# Tuning a minibinder against a Thermotogae cofactor biosynthesis protein

The starting design is a 91-residue helical minibinder that sets two helices and the loop between them against its target, a dinitrogenase iron-molybdenum cofactor biosynthesis domain-containing protein from Thermotogae. All structures and outcomes here come from computer prediction, with nothing measured in the lab.

Target sequence: MKIAVPVKEKSMNSIPDDRFARAKYFLIYDPETGNEEYIEPDNSVAHGAGPMAVNMLTKKGVDALIAFHLGGNAIQAIEAAGIAFYEAFVGTAKENIDAVLRKRK

Starting binder: NRILREGRREFERLAEEYAEEFRRKGGRVTPEDIEDYQARQNEIYRKYVRRLEEQLGDAALEPDPPEIVELTRIRIRAYREVMAVVREVSQ

Backbone model:
Amino acid sequence: MKIAVPVKEKSMNSIPDDRFARAKYFLIYDPETGNEEYIEPDNSVAHGAGPMAVNMLTKKGVDALIAFHLGGNAIQAIEAAGIAFYEAFVGTAKENIDAVLRKRK
Amino acid sequence: NRILREGRREFERLAEEYAEEFRRKGGRVTPEDIEDYQARQNEIYRKYVRRLEEQLGDAALEPDPPEIVELTRIRIRAYREVMAVVREVSQ
Repeated sequence: MKIAVPVKEKSMNSIPDDRFARAKYFLIYDPETGNEEYIEPDNSVAHGAGPMAVNMLTKKGVDALIAFHLGGNAIQAIEAAGIAFYEAFVGTAKENIDAVLRKRK
Repeated sequence: NRILREGRREFERLAEEYAEEFRRKGGRVTPEDIEDYQARQNEIYRKYVRRLEEQLGDAALEPDPPEIVELTRIRIRAYREVMAVVREVSQ
């Protein structure tokens, strides 16, 4: 199960980005391997950035997304993609990921 | 924006309340105390996000509305201030 978190720095210690679609990076964490991958969202479009970001996460095999807020179009896109959404709290990406992993147990 | 000003006041009031509590407790602040603060912060956040979304209408369909980004930043700043107190009393 892969978990995505928008972040401002390439680090598990980063607080989640206050933006989703226009975040600086997406951290993609795989708890099975401990792998951390960081990708940059493509923000070249004027409209549809939310669904585009969701499509990028889908291509990376993301199963869950943690963010402070999603716009309505992004919500529809994650539901269609079967990605679980979890509300971020103010803490590190690692703390947010650990909390989600506890809920799934 | 009145909703943002109200939200800021609520986040700041909560932060002041918990900072006072944590100064009083000193080294006895527990993870559960911090989780309680987080839960109350989340209640405020959800309330004001809902109100901003109602105000924004269709603009809330687009990503990262500036008003909601600002609310999120206000929440983060308030949390950091409380956690600075926790660090201080833990030394």

The binder's helix 2 runs past the target's F68, H69, E87 and F89. The binder's loop hydrogen-bonds to the target's backbone at G72 and N73, and uses D64 to reach the backbone of the target's F20, A21 and R22. Helix 3 covers the target's hydrophobic I15, F68 and V90, along with its charged D18 and R19.

Each trial mutates the best design so far and is compared with it.

## 1. What do A60→V and I76→A do?

In the binder's loop, A60 makes a backbone hydrogen bond with the target's G72. On helix 3, I76 rests against the target's I15, F68 and V90.

Predicted binding is much weaker, and the starting design stays. The model cannot place this variant reliably. Alanine probably leaves the hydrophobic patch poorly covered, though a branched valine could also disturb the loop.

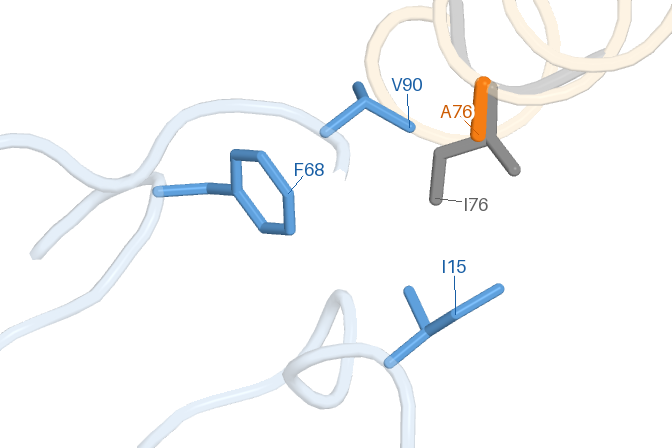
I76→A beside the target's I15, F68 and V90, with the old side chain gray, the new one orange and target residues blue. Throughout, dashed lines are the polar contacts of just the one model drawn; a bond that most other predictions lack is treated as absent in the text.

## 2. How does the binder fare with Q38→I and L61→Q?

Q38, on helix 2, touches the target's F89 and hydrogen-bonds to the backbone of its V90. The loop's L61 lies against the target's G72 and forms backbone hydrogen bonds with G72 and N73.

By the model, this variant is less likely to bind, so it is dropped. No dependable pose emerges. Isoleucine cannot make glutamine's side-chain hydrogen bond, and glutamine is less hydrophobic than leucine, so either mutation could be responsible.

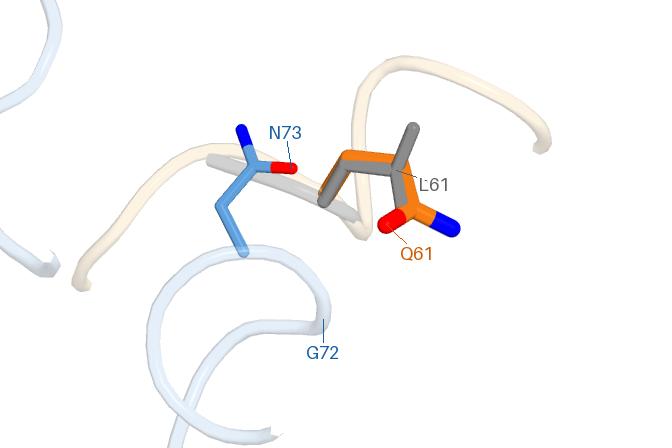
L61→Q near the target's G72 and N73.

## 3. What comes of R80→L and E88→A?

Both positions lie on the binder's helix 3, and neither starting residue makes steady contact with the target.

The pair gives stronger predicted binding and becomes the best design so far. L80 reaches the target's I15, while A88 stays clear of the interface. Leucine plausibly extends the hydrophobic cover, although the two mutations are not tested separately.

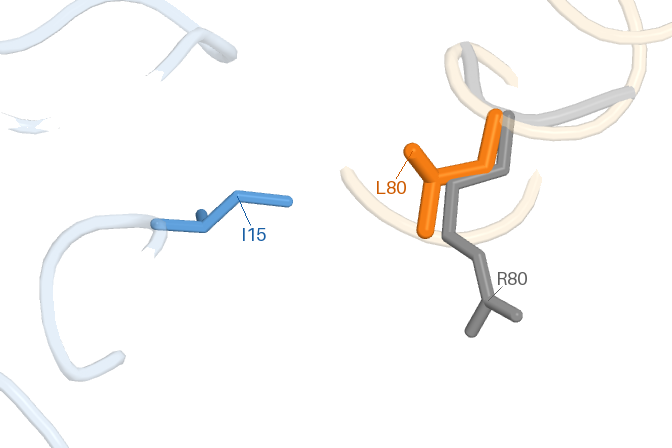
R80→L next to the target's I15.

## 4. What happens with E53→R and L61→V?

E53, on helix 2, hydrogen-bonds to the target's H69. The binder's L61 sits against the target's G72 and pairs with the backbone of N73.

Predicted binding falls sharply, and neither mutation is kept. R53 bonds to the backbone of the target's L70 instead of H69, while V61 still touches G72 and bonds to N73. The lost histidine interaction is a reasonable suspect, but the shorter valine may contribute.

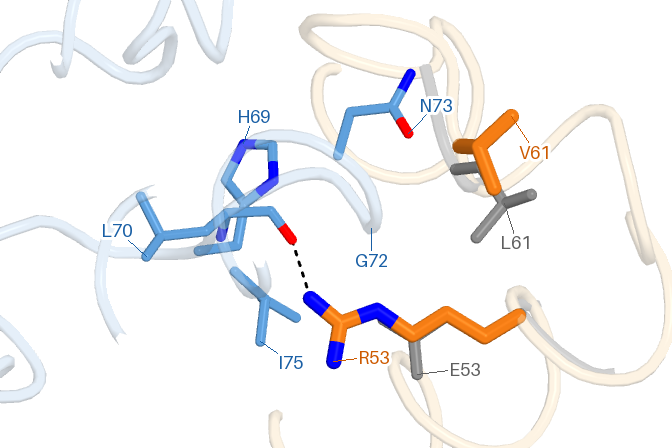
L61→V and E53→R among the target's H69, L70, G72, N73 and I75.

## 5. What is the effect of L61→F with I76→A?

The binder's L61 meets the target's G72 and N73, and in the current design I76 contacts the target's F68 and V90.

The model rates this variant far less likely to bind, and it is set aside. Its position on the target is uncertain. Both variants carrying I76→A behave this way, which suggests that the patch needs more bulk than alanine offers.

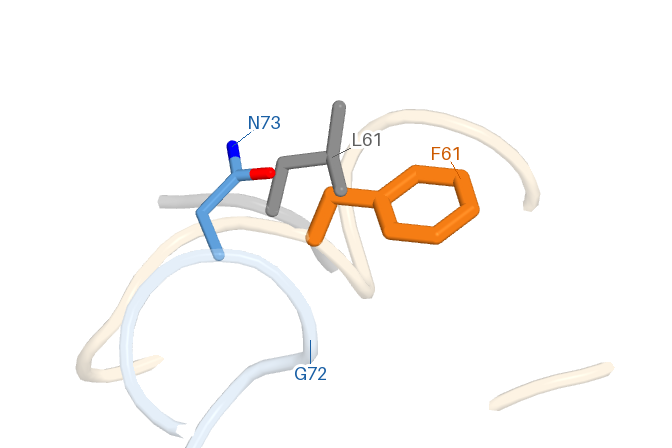
L61→F beside the target's G72 and N73.

## 6. And L61→F with I68→V?

The same loop mutation, beside the target's G72 and N73, now comes with a change to I68, a helix 3 residue touching the target's H69.

Predicted binding is essentially unchanged, so the best design so far stands. F61 lies against both G72 and N73 and keeps the backbone bond to N73, while V68 still reaches H69. Phenylalanine seems tolerable here, which points further toward I76→A as the problem in trial 5.

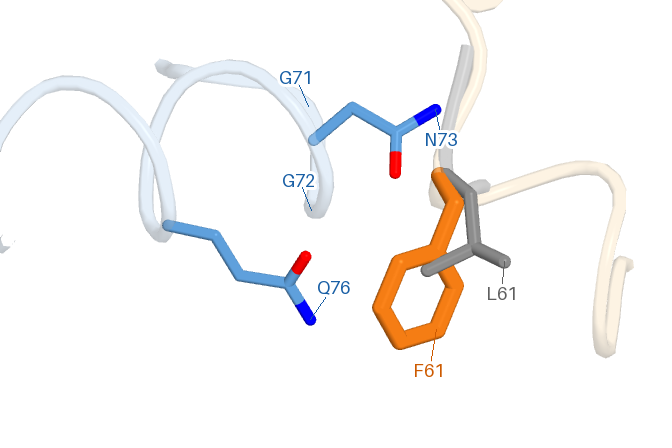
L61→F with the target's G71, G72, N73 and Q76.

## 7. Where do P63→A and T72→I lead?

The loop's P63 touches the target's A21. T72, on helix 3, sits against the target's D18 and F68.

Predicted binding is much stronger, and both mutations carry forward. I72 keeps the same partners, while A63 only grazes the target's A21, A49 and G50. The binder's Y45 trades its packing against F68 for a hydrogen bond to that residue's backbone, and Q38 loses touch with the target's F89.

Isoleucine probably suits the aromatic ring of F68 better than polar threonine does, and removing proline may let the loop settle differently. Neither effect is isolated.

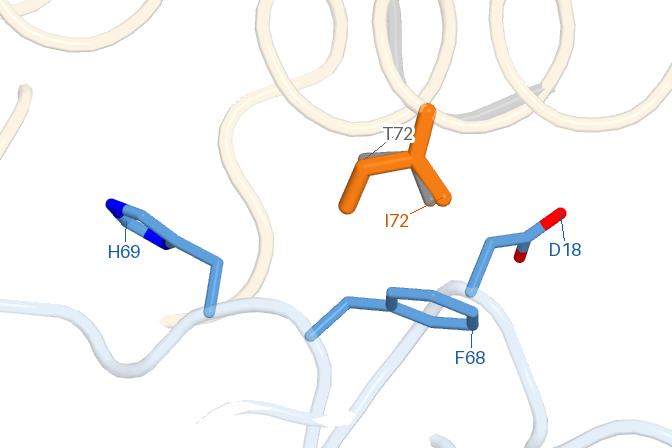
T72→I beside the target's D18, F68 and H69.

## 8. How do I72→V and R75→E play out?

Both are on helix 3, where I72 contacts the target's D18 and F68, and R75 lies across the target's V90.

The variant is less likely to bind, by the model, and is not kept. It docks differently: V72 meets the target's P51 and M52, while E75 hydrogen-bonds to the target's N55 and forms a salt bridge with its K59. Shorter side chains may cover the original patch less well, and the new polar contacts evidently do not compensate.

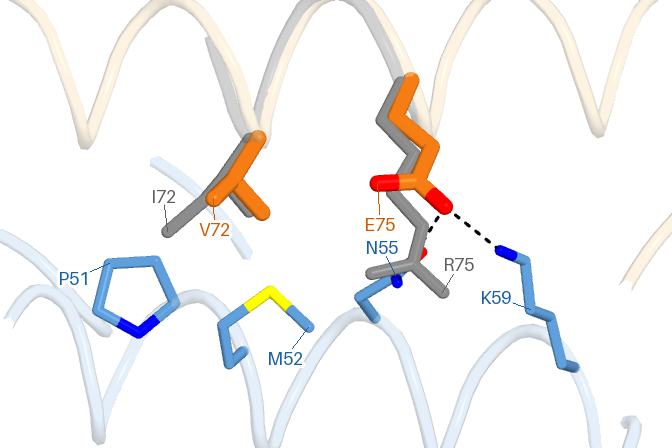
I72→V and R75→E near the target's P51, M52, N55 and K59, with the old binder laid onto the new pose.

## 9. What about A60→G and I72→Y?

The binder's A60 bonds through its backbone to the target's G72, and I72 fits against the target's D18 and F68.

The result is far weaker predicted binding, so I72 and A60 remain. The model finds no convincing placement. Tyrosine may be too large for the space beside F68, and glycine may make the loop too flexible.

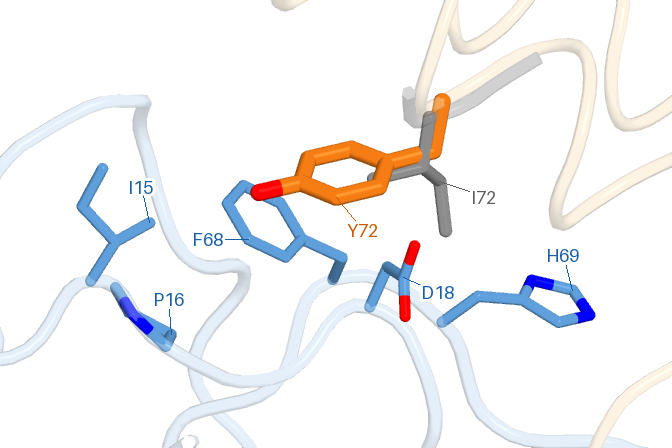
I72→Y among the target's I15, P16, D18, F68 and H69.

## 10. What follows from V49→T and R73→F?

V49, on helix 2, just brushes the target's H69. On helix 3, R73 forms a salt bridge with the target's D18, though it also sits near the target's like-charged K8 and R19.

Binding is predicted to be much weaker, and the pair is discarded. No pose can be trusted. Phenylalanine would remove any repulsion but also the salt bridge, probably a poor trade on such a charged surface. The threonine's share is unknown.

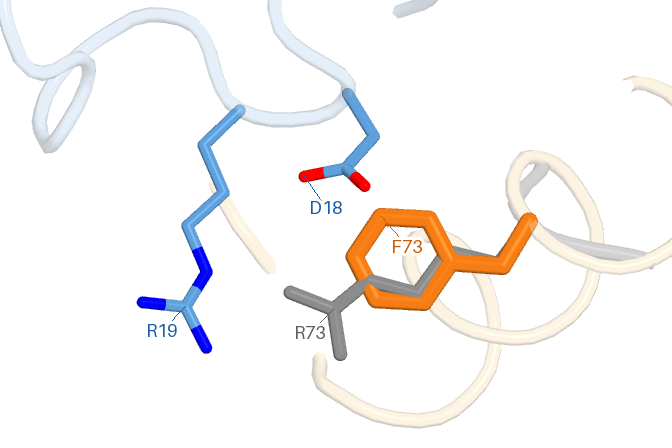
R73→F near the target's D18 and R19, with the variant laid onto the earlier design's pose.

## 11. What do V49→W and E62→I bring?

The binder's V49 has only that light contact with the target's H69. In the loop, E62 hydrogen-bonds to the backbone of the target's G48.

This variant is far less likely to bind, according to the model, and goes no further. Its docking is unresolved. Isoleucine has no polar group to replace glutamate's, and tryptophan may crowd the space beside H69.

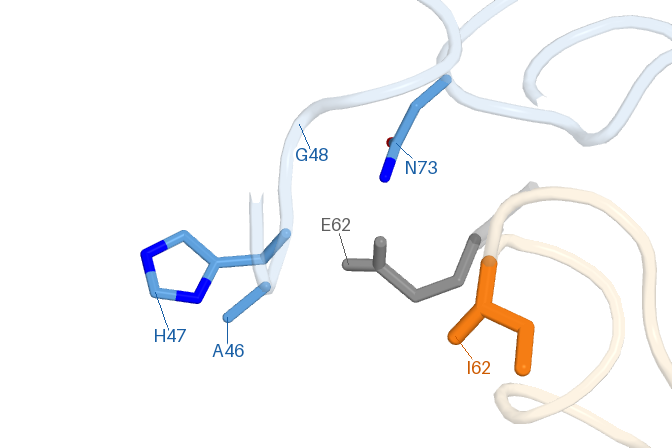
E62→I with the target's A46, H47, G48 and N73.

## 12. How does L61→Y combine with R73→L?

The binder's L61 holds the loop against the target's G72 and N73, while R73 pairs with the target's D18.

Predicted binding weakens greatly, leaving the best design so far in place. The binder shifts to another pose, with Y61 against the target's H47 and L73 against its Q76 and A77. Both hydrophobic replacements of R73 accompany a loss of the original pose, suggesting that the salt bridge helps position helix 3, though neither is tested alone.

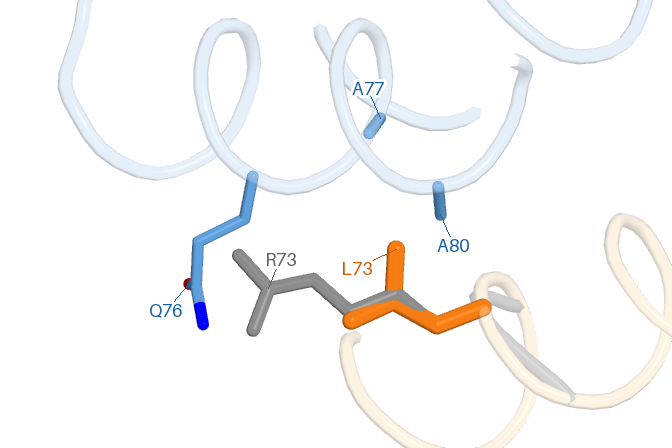
R73→L near the target's Q76, A77 and A80, with the old binder laid onto the new pose.

## 13. What changes with A63→P and L80→E?

The loop's A63 lightly touches the target's A21, A49 and G50, and L80 on helix 3 contacts the target's I15.

The model predicts much weaker binding, so both mutations are dropped. The restored proline presses against A21 and G50, while E80 scarcely reaches I15. A charge probably suits this hydrophobic neighbor poorly, but proline may also restrict the loop.

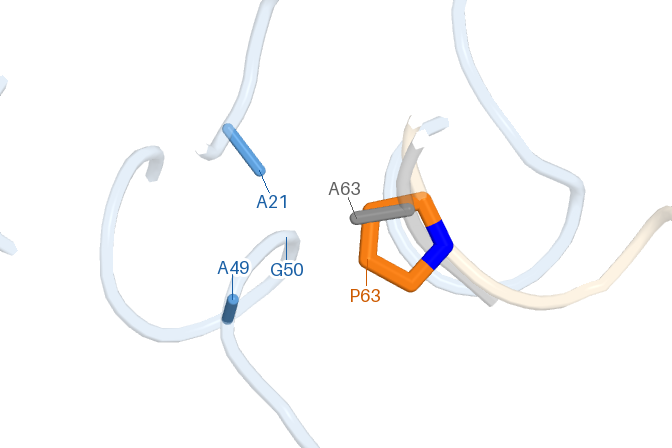
A63→P beside the target's A21, A49 and G50.

## 14. What results from L61→Q and I68→L?

The binder's L61 both touches the target's G72 and bonds with G72 and N73 through its backbone. I68 leans on the target's H69.

Predicted binding is weaker, and the design stays as it was. Q61 preserves the hydrogen bonds but loses the packing against G72, while L68 still meets H69. Together with trial 2, this hints that position 61 prefers a nonpolar side chain.

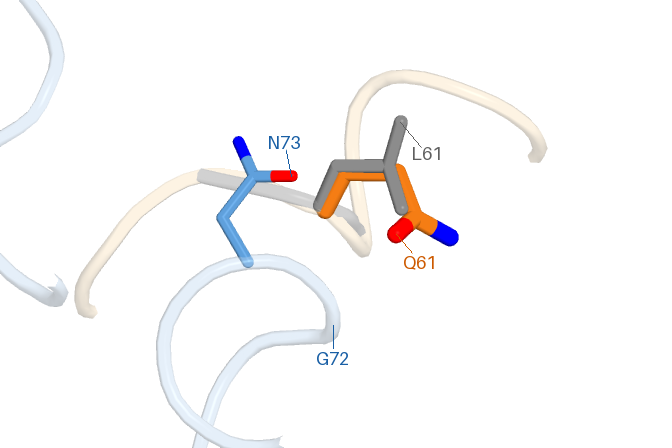
L61→Q at the target's G72 and N73.

## 15. How do Y45→K and R75→M affect the interface?

Y45, on helix 2, hydrogen-bonds to the backbone of the target's F68. R75, on helix 3, rests on the target's V90.

By the model, this variant is far more likely to bind, and it becomes the best design so far. K45 keeps the bond to F68 and adds a salt bridge with the target's E87. M75 covers both F68 and V90. Nearby, the binder's Q38 regains the target's F89, and N42 touches E87 and bonds to the backbone of the target's A88.

Each mutation seems to match its surroundings, with lysine facing an acid and methionine facing a hydrophobic patch. Their separate contributions are unknown.

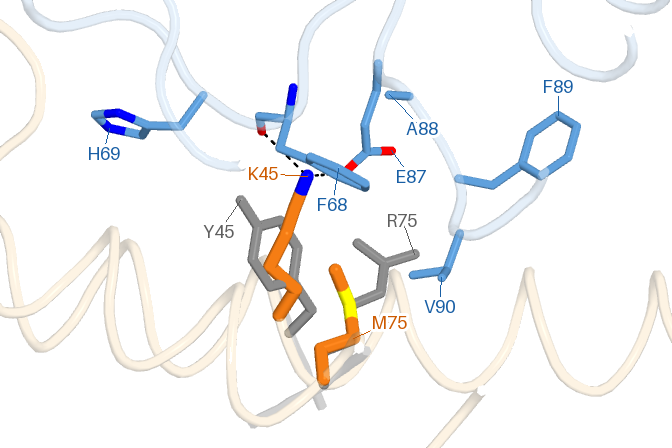
Y45→K and R75→M with the target's F68, H69, E87, A88, F89 and V90.

## 16. What happens with E62→Y and V69→Y?

The loop's E62 touches the target's H47 and hydrogen-bonds to the backbone of its G48. V69, on helix 3, sits against the target's D18 and R19.

Predicted binding drops steeply, and neither tyrosine is kept. Y62 loses glutamate's contacts and only skims the target's G71 and N73, while Y69 retains D18 and R19. As in trial 11, losing the bond to G48 may matter, though the extra bulk at position 69 could too.

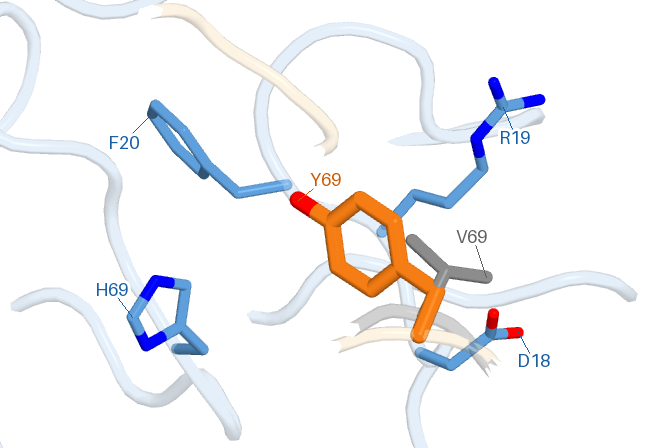
V69→Y beside the target's D18, R19, F20 and H69.

## What this target wants from a binder

The best design overall comes from trial 15 and carries Y45→K, P63→A, T72→I, R75→M, R80→L and E88→A. Its predicted binding is much stronger than the starting design's, and the model is confident in its interface.

Final binder: NRILREGRREFERLAEEYAEEFRRKGGRVTPEDIEDYQARQNEIKRKYVRRLEEQLGDAALEADPPEIVELIRIMIRAYLEVMAVVRAVSQ

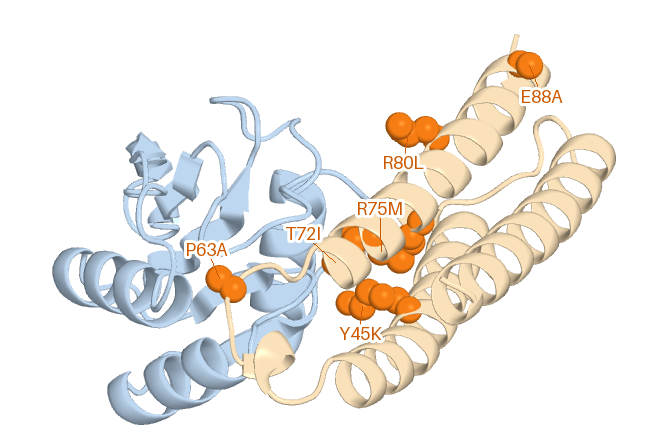
The final complex, with the target pale blue, the binder pale orange and side chains that differ from the start shown as orange spheres.

Because the mutations come in pairs, preferences at single positions are inferences. The predictions favor substantial hydrophobic side chains on helix 3, with the binder's I72, M75, I76 and Y79 covering the target's I15, F68 and V90. Leucine is also favored at binder position 80, although its contact with I15 does not persist in the final model.

Around that patch, the predictions favor matched polar partners. The binder's K45 and R46 face the target's E87, R73 faces its D18, and E53 faces its H69, while Q38 and N42 bond to the target's backbone. The binder's loop does best with alanine at 60 and 63, leucine or phenylalanine at 61, and E62 and D64 hydrogen-bonding to the target's backbone.

The changes to avoid, going by the model, are shrinking the binder's I76, putting tyrosine at 72, placing glutamate at 75 or 80, and giving up the polar contacts of E53, E62 or R73.